User: The target is nitrate reductase from Alphaproteobacteria: MTGFFNPLARRPKPGYREAVDRIKAETRSCLELSDDVTVSVTELNCREPGCPDTETIIAILRVGQSPRIARIHKAIPEVEMAELAAALSALPP

The starting nanobody, numbered sequentially, is: EVQLLESGGGEVQPGGSLRLSCAASGFSFRYYFLSWYRQAPGKQREWVSTILFDGLAAYAESVKGRFTISRDNAKNTLYLQMSSLRAEDTAVYYCARERSAIGGSVTTEDMDVWGQGTLVTVKP

This is the structural model for those sequences.
């Protein structure tokens, strides 16, 4: 329950959950991920000077291994599947 | 300037516990992934654990179940609670910040700020 009220988390608008689920599903499909791999999709706004962009962060976590991270410079609902596939294919093996 | 400073290392008997801290300054701590790495004498630096900004954590197989990573964004501090320590855990432990601009695996090449390290010695 503690993570439910994380002050960094934003309450999603209608359709936001569907976009998250779509990104997760496409990530699993593109990388042929097994059920034991966790896919985390998070939207981050950079608040540092000179970094005004919103990013979608896809983290791929396999037990015993360091995470693999893909970044897309768009909000989660704005991520297109072609650019997601490109970002995932650019990840090291 | 951006800085990470580890503390809490020391000498401990097998089976013992230590808590490492990593104090961060000079950047917006809560927007970064943070990791612990370690380097034993004569070995390459190896990944131990990573915590994402949403609190999700990943662990190397060798430490899973014994180590717990955590972060306190209000204090800009990363922690590593180590328990059931073994001789093979002897190493210099480093905290590290993930580069914000490039996707990829969390590896030593992806870390752009490192602490100076804190030594953990587990007596055989």
């Amino acid at each position: 329950m503690t993570g439910f009220f994380n002050p960094l988390a934003r309450r999603p608008k209608p359709g936001y959950r569907e976009a998250v689920d779509r990104i997760k599903a496409e990530t699993r499909s593109c990388l042929e991920l097994s059920d034991d791999v966790t896919v985390s999709v998070t939207e981050l706004n950079c608040r540092e000077p000179g970094c005004p962009d919103t990013e979608t962060i896809i983290a791929i976590l396999r037990v015993g291994q360091s995470p693999r991270i893909a970044r897309i410079h768009k909000a989660i609902p704005e991520v297109e599947m072609a650019e997601l596939a490109a970002a995932l294919s650019a990840l090291p093996p | 300037e951006v800085q990470l400073l580890e503390s809490g290392g020391g000498e401990v008997q097998p089976g013992g516990s230590l808590r490492l801290s990593c104090a961060a300054s000079g950047f917006s701590f809560r927007y970064y992934f943070l990791s612990w790495y370690r380097q034993a004498p004569g070995k390459q630096r190896e990944w131990v654990s990573t915590i994402l900004f949403d609190g999700l954590a990943a662990y190397a197989e060798s430490v899973k179940g014994r180590f717990t990573i955590s972060r306190d964004n209000a204090k800009n501090t990363l922690y590593l609670q180590m328990s059931s320590l073994r001789a093979e855990d002897t190493a210099v432990y480093y905290c590290a910040r993930e580069r914000s601009a490039i996707g990829g695996s969390v590896t030593t090449e992806d870390m752009d700020v490192w602490g100076q390290g804190t030594l953990v010695t587990v007596k055989p």

Advisor: All structures and binding changes here are computed predictions, not laboratory measurements.

User: In which direction does S105->T push binding?

Advisor: Nowhere; predicted binding stays put. In CDR3, serine grazes the target's P67, R68 and P92, while threonine grazes R71. The pose shifts and hydrogen bonds to target S66, I69 and R71 disappear, so the contacts don't explain the tie. The parent sequence keeps S105.

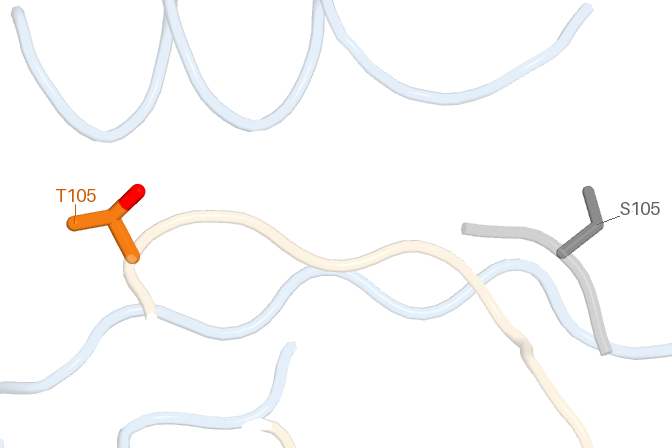
S105->T, with the old binder laid onto the new pose, the old side chain gray and the new one orange; target residues, blue in other close-ups, are too distant to draw. Each close-up shows one of several predicted models, with close polar atoms joined by dashes; a bond that most other predictions lack is treated as absent in the text.

User: Would L52->G + G103->S make a stronger or a weaker candidate?

Advisor: Far weaker, by prediction. In the parent sequence, CDR2's L52 brushes target S40, A59 and L61, and CDR3's G103 brushes target I69, R71 and L91. The mutant cannot be placed reliably, so its contacts are unknown, and this pair alone cannot show which mutation is responsible. Both are dropped.

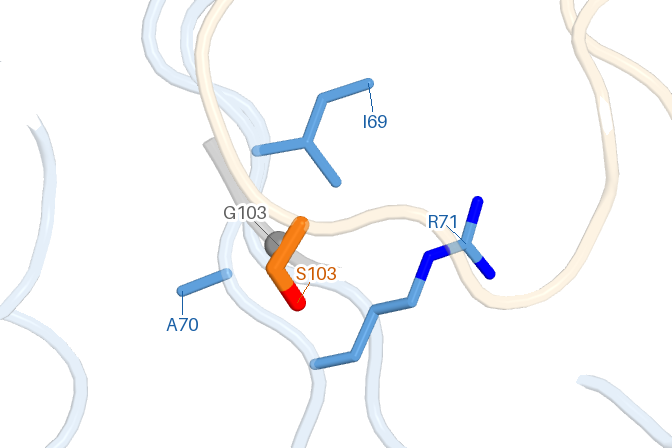
G103->S beside target I69, A70 and R71.

User: I'm thinking about S105->R. Worth it?

Advisor: Probably, yes. A gain in binding is predicted. Where serine makes only glancing contact, arginine hydrogen-bonds to the backbone of target S66 and P93 and lies against S66 and R68. Its reach and hydrogen-bond donors apparently outweigh the nearby positive charge of R68. R105 joins the parent sequence.

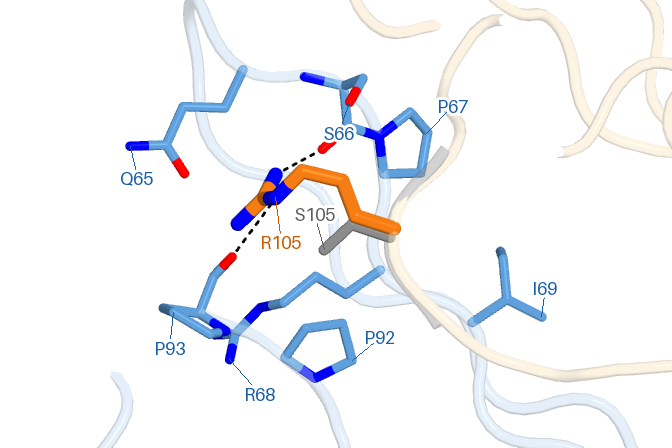
S105->R among target Q65 to I69, P92 and P93.

User: Does E98->W + G103->D help or hurt?

Advisor: It hurts predicted binding. CDR3's E98 trades its salt bridge with target R71 for tryptophan contacts with P67 and I69, which D103, like glycine, does little to supplement, only skimming target I69 and R71. Other contacts rearrange, with binder F53 leaving target T42 and I57. Either mutation could be responsible, and neither is kept.

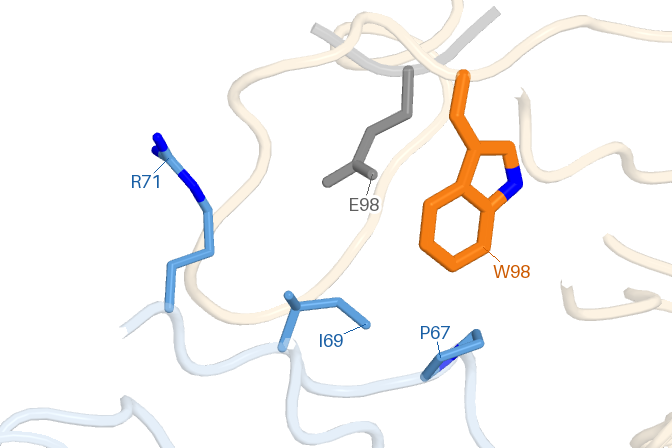
E98->W beside target P67, I69 and R71.

User: Which way does Y59->M + R105->S push binding?

Advisor: Downward, in the prediction. The backbone hydrogen bond between binder Y59 and target G64 gives way to faint contact, and S105 has none of arginine's hold on target S66, R68 and P93. Undoing the arginine gain probably explains at least part of the fall. The parent sequence stands.

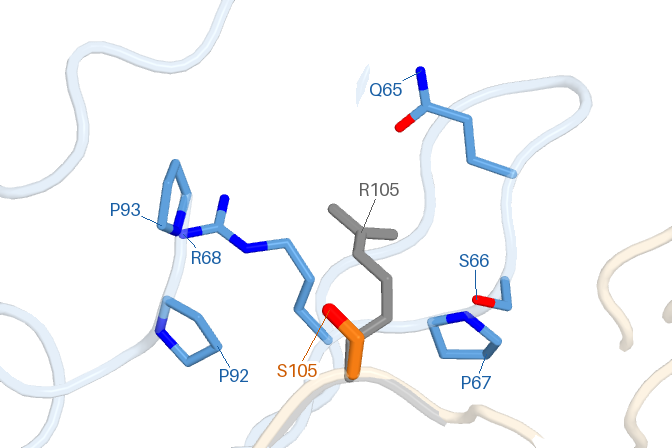
R105->S near target Q65 to R68, P92 and P93.

User: Would the F33->I + A101->G mutant be stronger or weaker?

Advisor: Stronger, the prediction suggests. In CDR1, F33 rests against target I57 and I69, while the smaller isoleucine retains only I69. Binder position 101 stays in light contact with target R71, and binder Y31 and F53 lose contact with target L44 and T42, respectively. The contacts don't explain the gain, and neither mutation can take sole credit. Both enter the parent sequence.

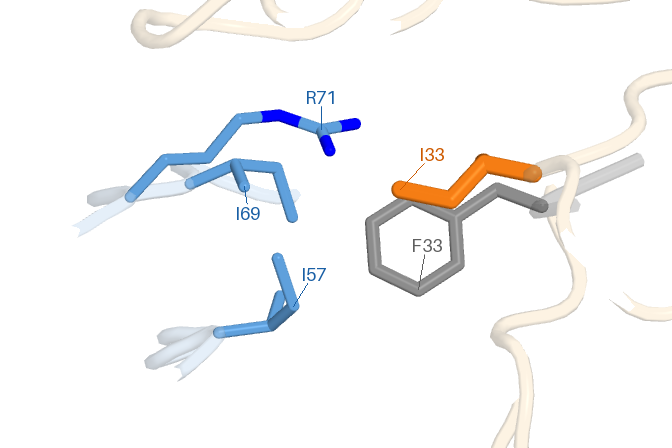
F33->I beside target I57, I69 and R71.

User: Is Y32->V + E98->Q worth making?

Advisor: Not for binding; no change is expected. Binder position 32 has no lasting target contact either way. Neutral Q98 gives up the salt bridge to target R71, and binder L52 and D54 lose their holds on target L61 and S40. The salt bridge therefore looks dispensable. The parent sequence is unchanged.

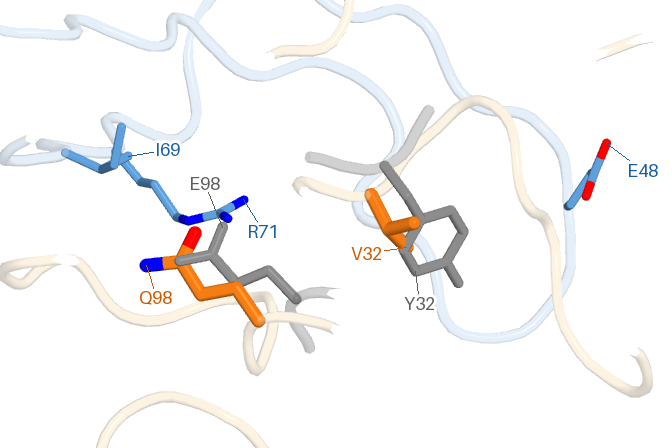
Y32->V + E98->Q with target E48, I69 and R71.

User: Does T50->W + A57->I help or hurt?

Advisor: It is predicted to hurt. In CDR2, W50 keeps threonine's contact with target P67 and reaches I69, which binder I33 loses. I57, like the binder's alanine, only skims target L61. Binder L52 also leaves L61, and D54 moves its hydrogen bond from target S40 to T42. Tryptophan may crowd its neighbours, though its effect isn't isolated. Neither mutation stays.

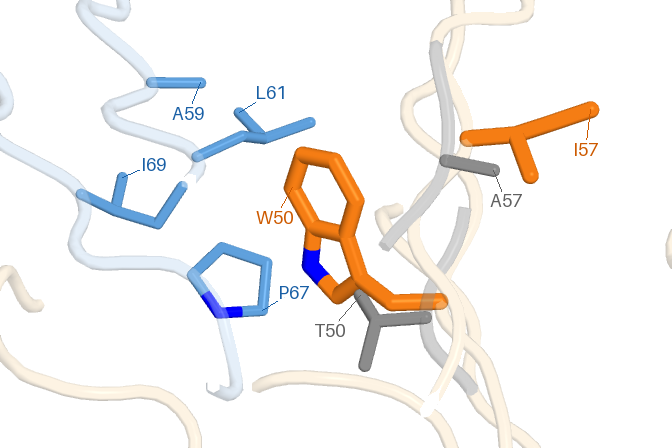
T50->W + A57->I with target A59, L61, P67 and I69.

User: In which direction does F53->P move binding?

Advisor: Nowhere much, as modelled. Binder F53 lies against target L44 and I57, while proline holds only L44. The aromatic ring seems to add little, but the parent sequence stays as it is.

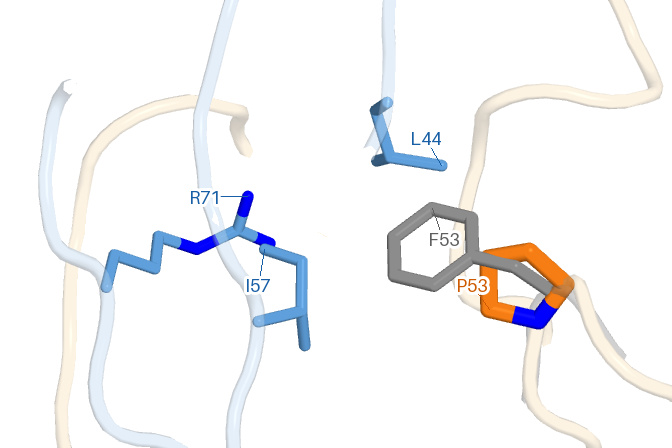
F53->P near target L44, I57 and R71.

User: Would A57->W be a stronger or a weaker candidate?

Advisor: Neither; it is predicted to be equivalent. Alanine and tryptophan both just graze target L61, suggesting that the extra bulk finds room but no useful partner. The parent sequence keeps A57.

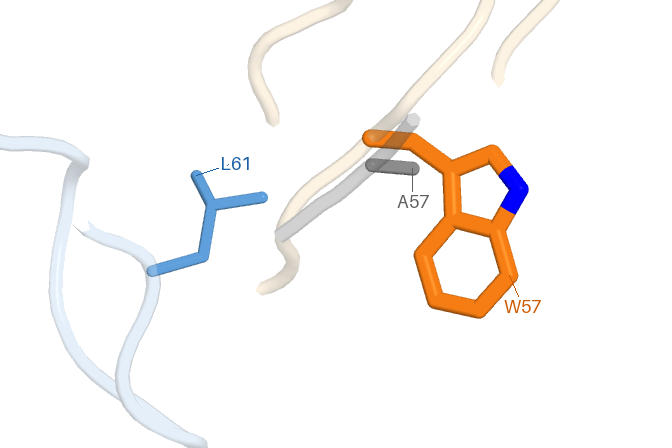
A57->W beside target L61.

User: What about E109->G for the binder? Worth it?

Advisor: Probably not; binding is predicted to fall. Neither residue touches the target consistently, yet the pose shifts. Some new contacts form, but binder L52, D54 and K64 lose their respective target partners L61, S40 and V63. A flexible glycine may unsettle CDR3 and so act indirectly. E109 stays.

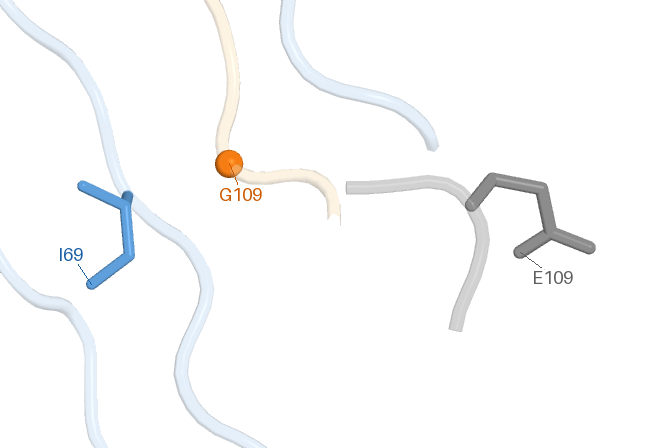
E109->G with target I69, the old binder laid onto the new pose.

User: Does F27->V help or hurt?

Advisor: Neither, by prediction. This CDR1 position makes no sustained target contact with either side chain. Binder Y31 picks up target L44 and E48 without evident benefit, and the parent sequence retains F27.

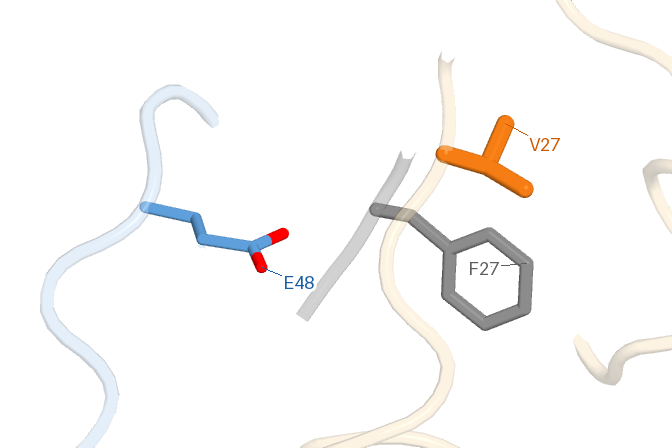
F27->V near target E48.

User: Where does S28->H + R105->Y send binding?

Advisor: Downward, as computed. H28 preserves serine's hydrogen bond to target E48, adds one to the P49 backbone and leans on E48 and C51. Y105, however, loses arginine's contacts with target S66, R68 and P93. That loss plausibly outweighs anything histidine adds, and the pair is dropped.

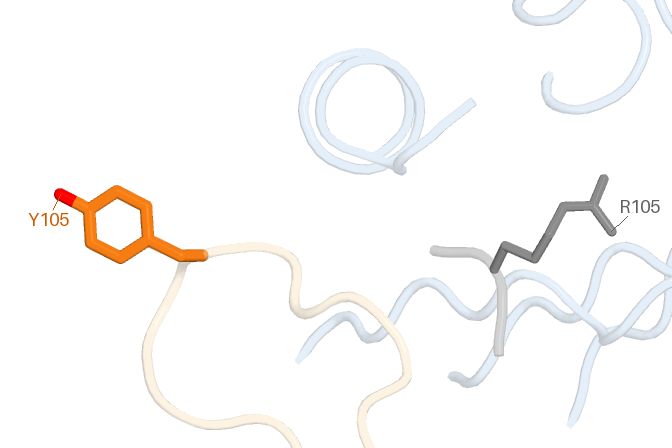
R105->Y, with the old binder laid onto the new pose and no target residue near enough to draw.

User: Would F53->I + D110->T be stronger or weaker?

Advisor: Stronger, it seems from the prediction. Binder position 53 exchanges target L44 and I57 for T42, while position 110 has no steady partner before or after. Binder Y31 gains target L44, V106 settles against target S66, and R99 forms a backbone hydrogen bond to target R71. The binder's E98 salt bridge and L56 contact disappear. The gain may come from this broader resettling, which either mutation could drive. Both join the parent sequence.

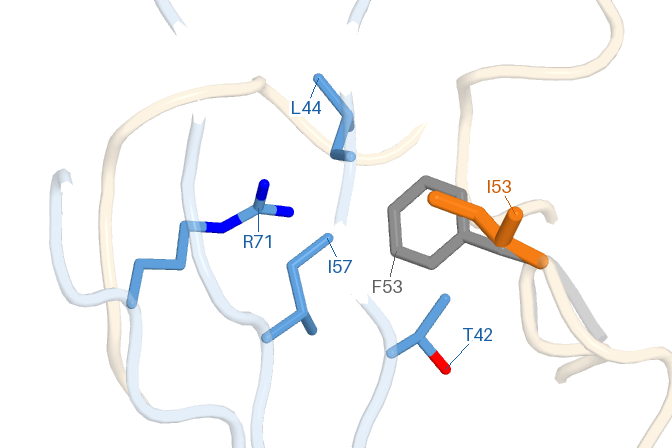
F53->I among target T42, L44, I57 and R71.

User: Is G103->S worth it on its own?

Advisor: Not for binding; the prediction hardly moves. Glycine brushes target I69 and R71, while serine hydrogen-bonds to the R71 backbone. This tolerance points to L52->G as the likelier cause of the earlier large loss, although the parent sequence has since changed. G103 stays.

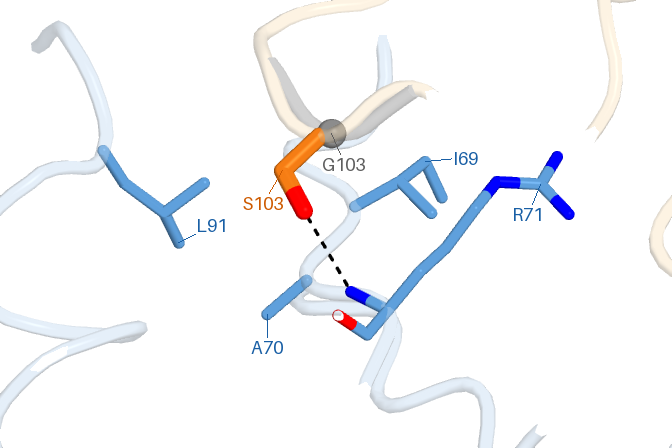
G103->S beside target I69, A70, R71 and L91.

User: Does L52->I + A58->F help or hurt?

Advisor: It hurts predicted binding badly. Binder L52 sits against target A59 and L61, but isoleucine keeps only L61. Binder position 58 leaves target P67 for L61, which binder L56 now also touches, and V106 no longer nestles against target S66. Crowding around L61 is a possible cause, with neither mutation isolated. Both are dropped.

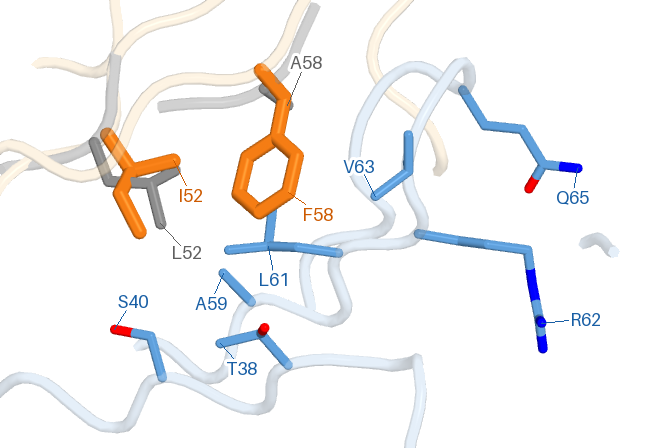
L52->I + A58->F with target residues including S40, A59, L61 and V63.

User: In which direction does L52->D + S100->L push binding?

Advisor: Downward, according to the prediction. D52 swaps leucine's nonpolar contacts with target A59 and L61 for a hydrogen bond to S40, while binder D54 switches from target S40 to T42. Binder position 100 touches target P52 either way, but R99 loses its bond to target R71. A charge probably suits leucine's hydrophobic site poorly, though L100 may contribute. Neither is kept.

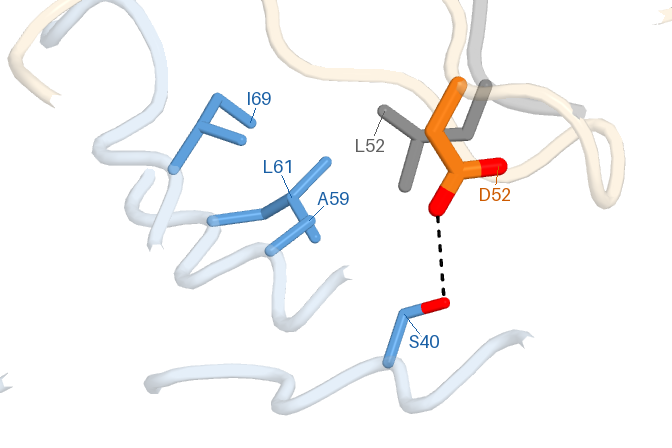
L52->D among target S40, A59, L61 and I69.

User: Which design ranks highest, and what does this target want?

Advisor: The best carries F33->I + F53->I + A101->G + S105->R + D110->T and is predicted to bind far better than the start, with a confidently modelled interface: EVQLLESGGGEVQPGGSLRLSCAASGFSFRYYILSWYRQAPGKQREWVSTILIDGLAAYAESVKGRFTISRDNAKNTLYLQMSSLRAEDTAVYYCARERSGIGGRVTTETMDVWGQGTLVTVKP

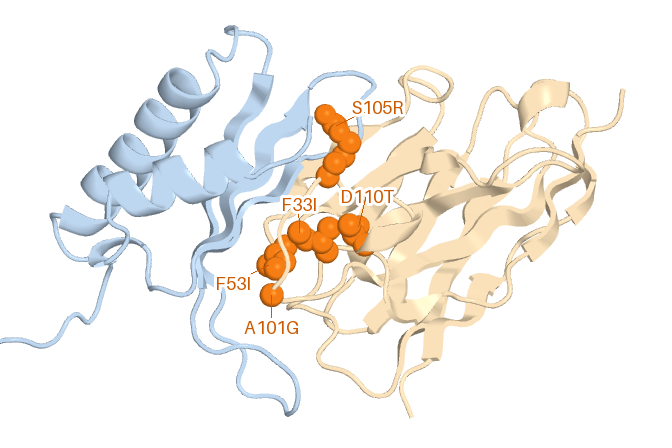
The whole final complex, with the target pale blue, the binder pale orange and side chains that differ from the start as orange spheres.

The predictions favor a CDR3 that bonds through its backbone, with binder R99, I102, G104 and V106 engaging the target between S66 and R71. Arginine at binder position 105, reaching the backbone of target S66 and P93, is the only individually isolated gain.

They also favor nonpolar contacts of moderate size: binder L52 on target A59 and L61, I33 on target I69, I53 on target T42, and compact T50 and A58 beside framework W47 on target P67. Short polar side chains at binder S28 and D54 supply hydrogen bonds to target E48 and S40, whereas the salt bridge to target R71 appears optional.

In the binder, the predictions argue against replacing R105 or putting glycine at 109. Paired mutations also caution against replacing L52 or placing large aromatics at 50, 58 or 98.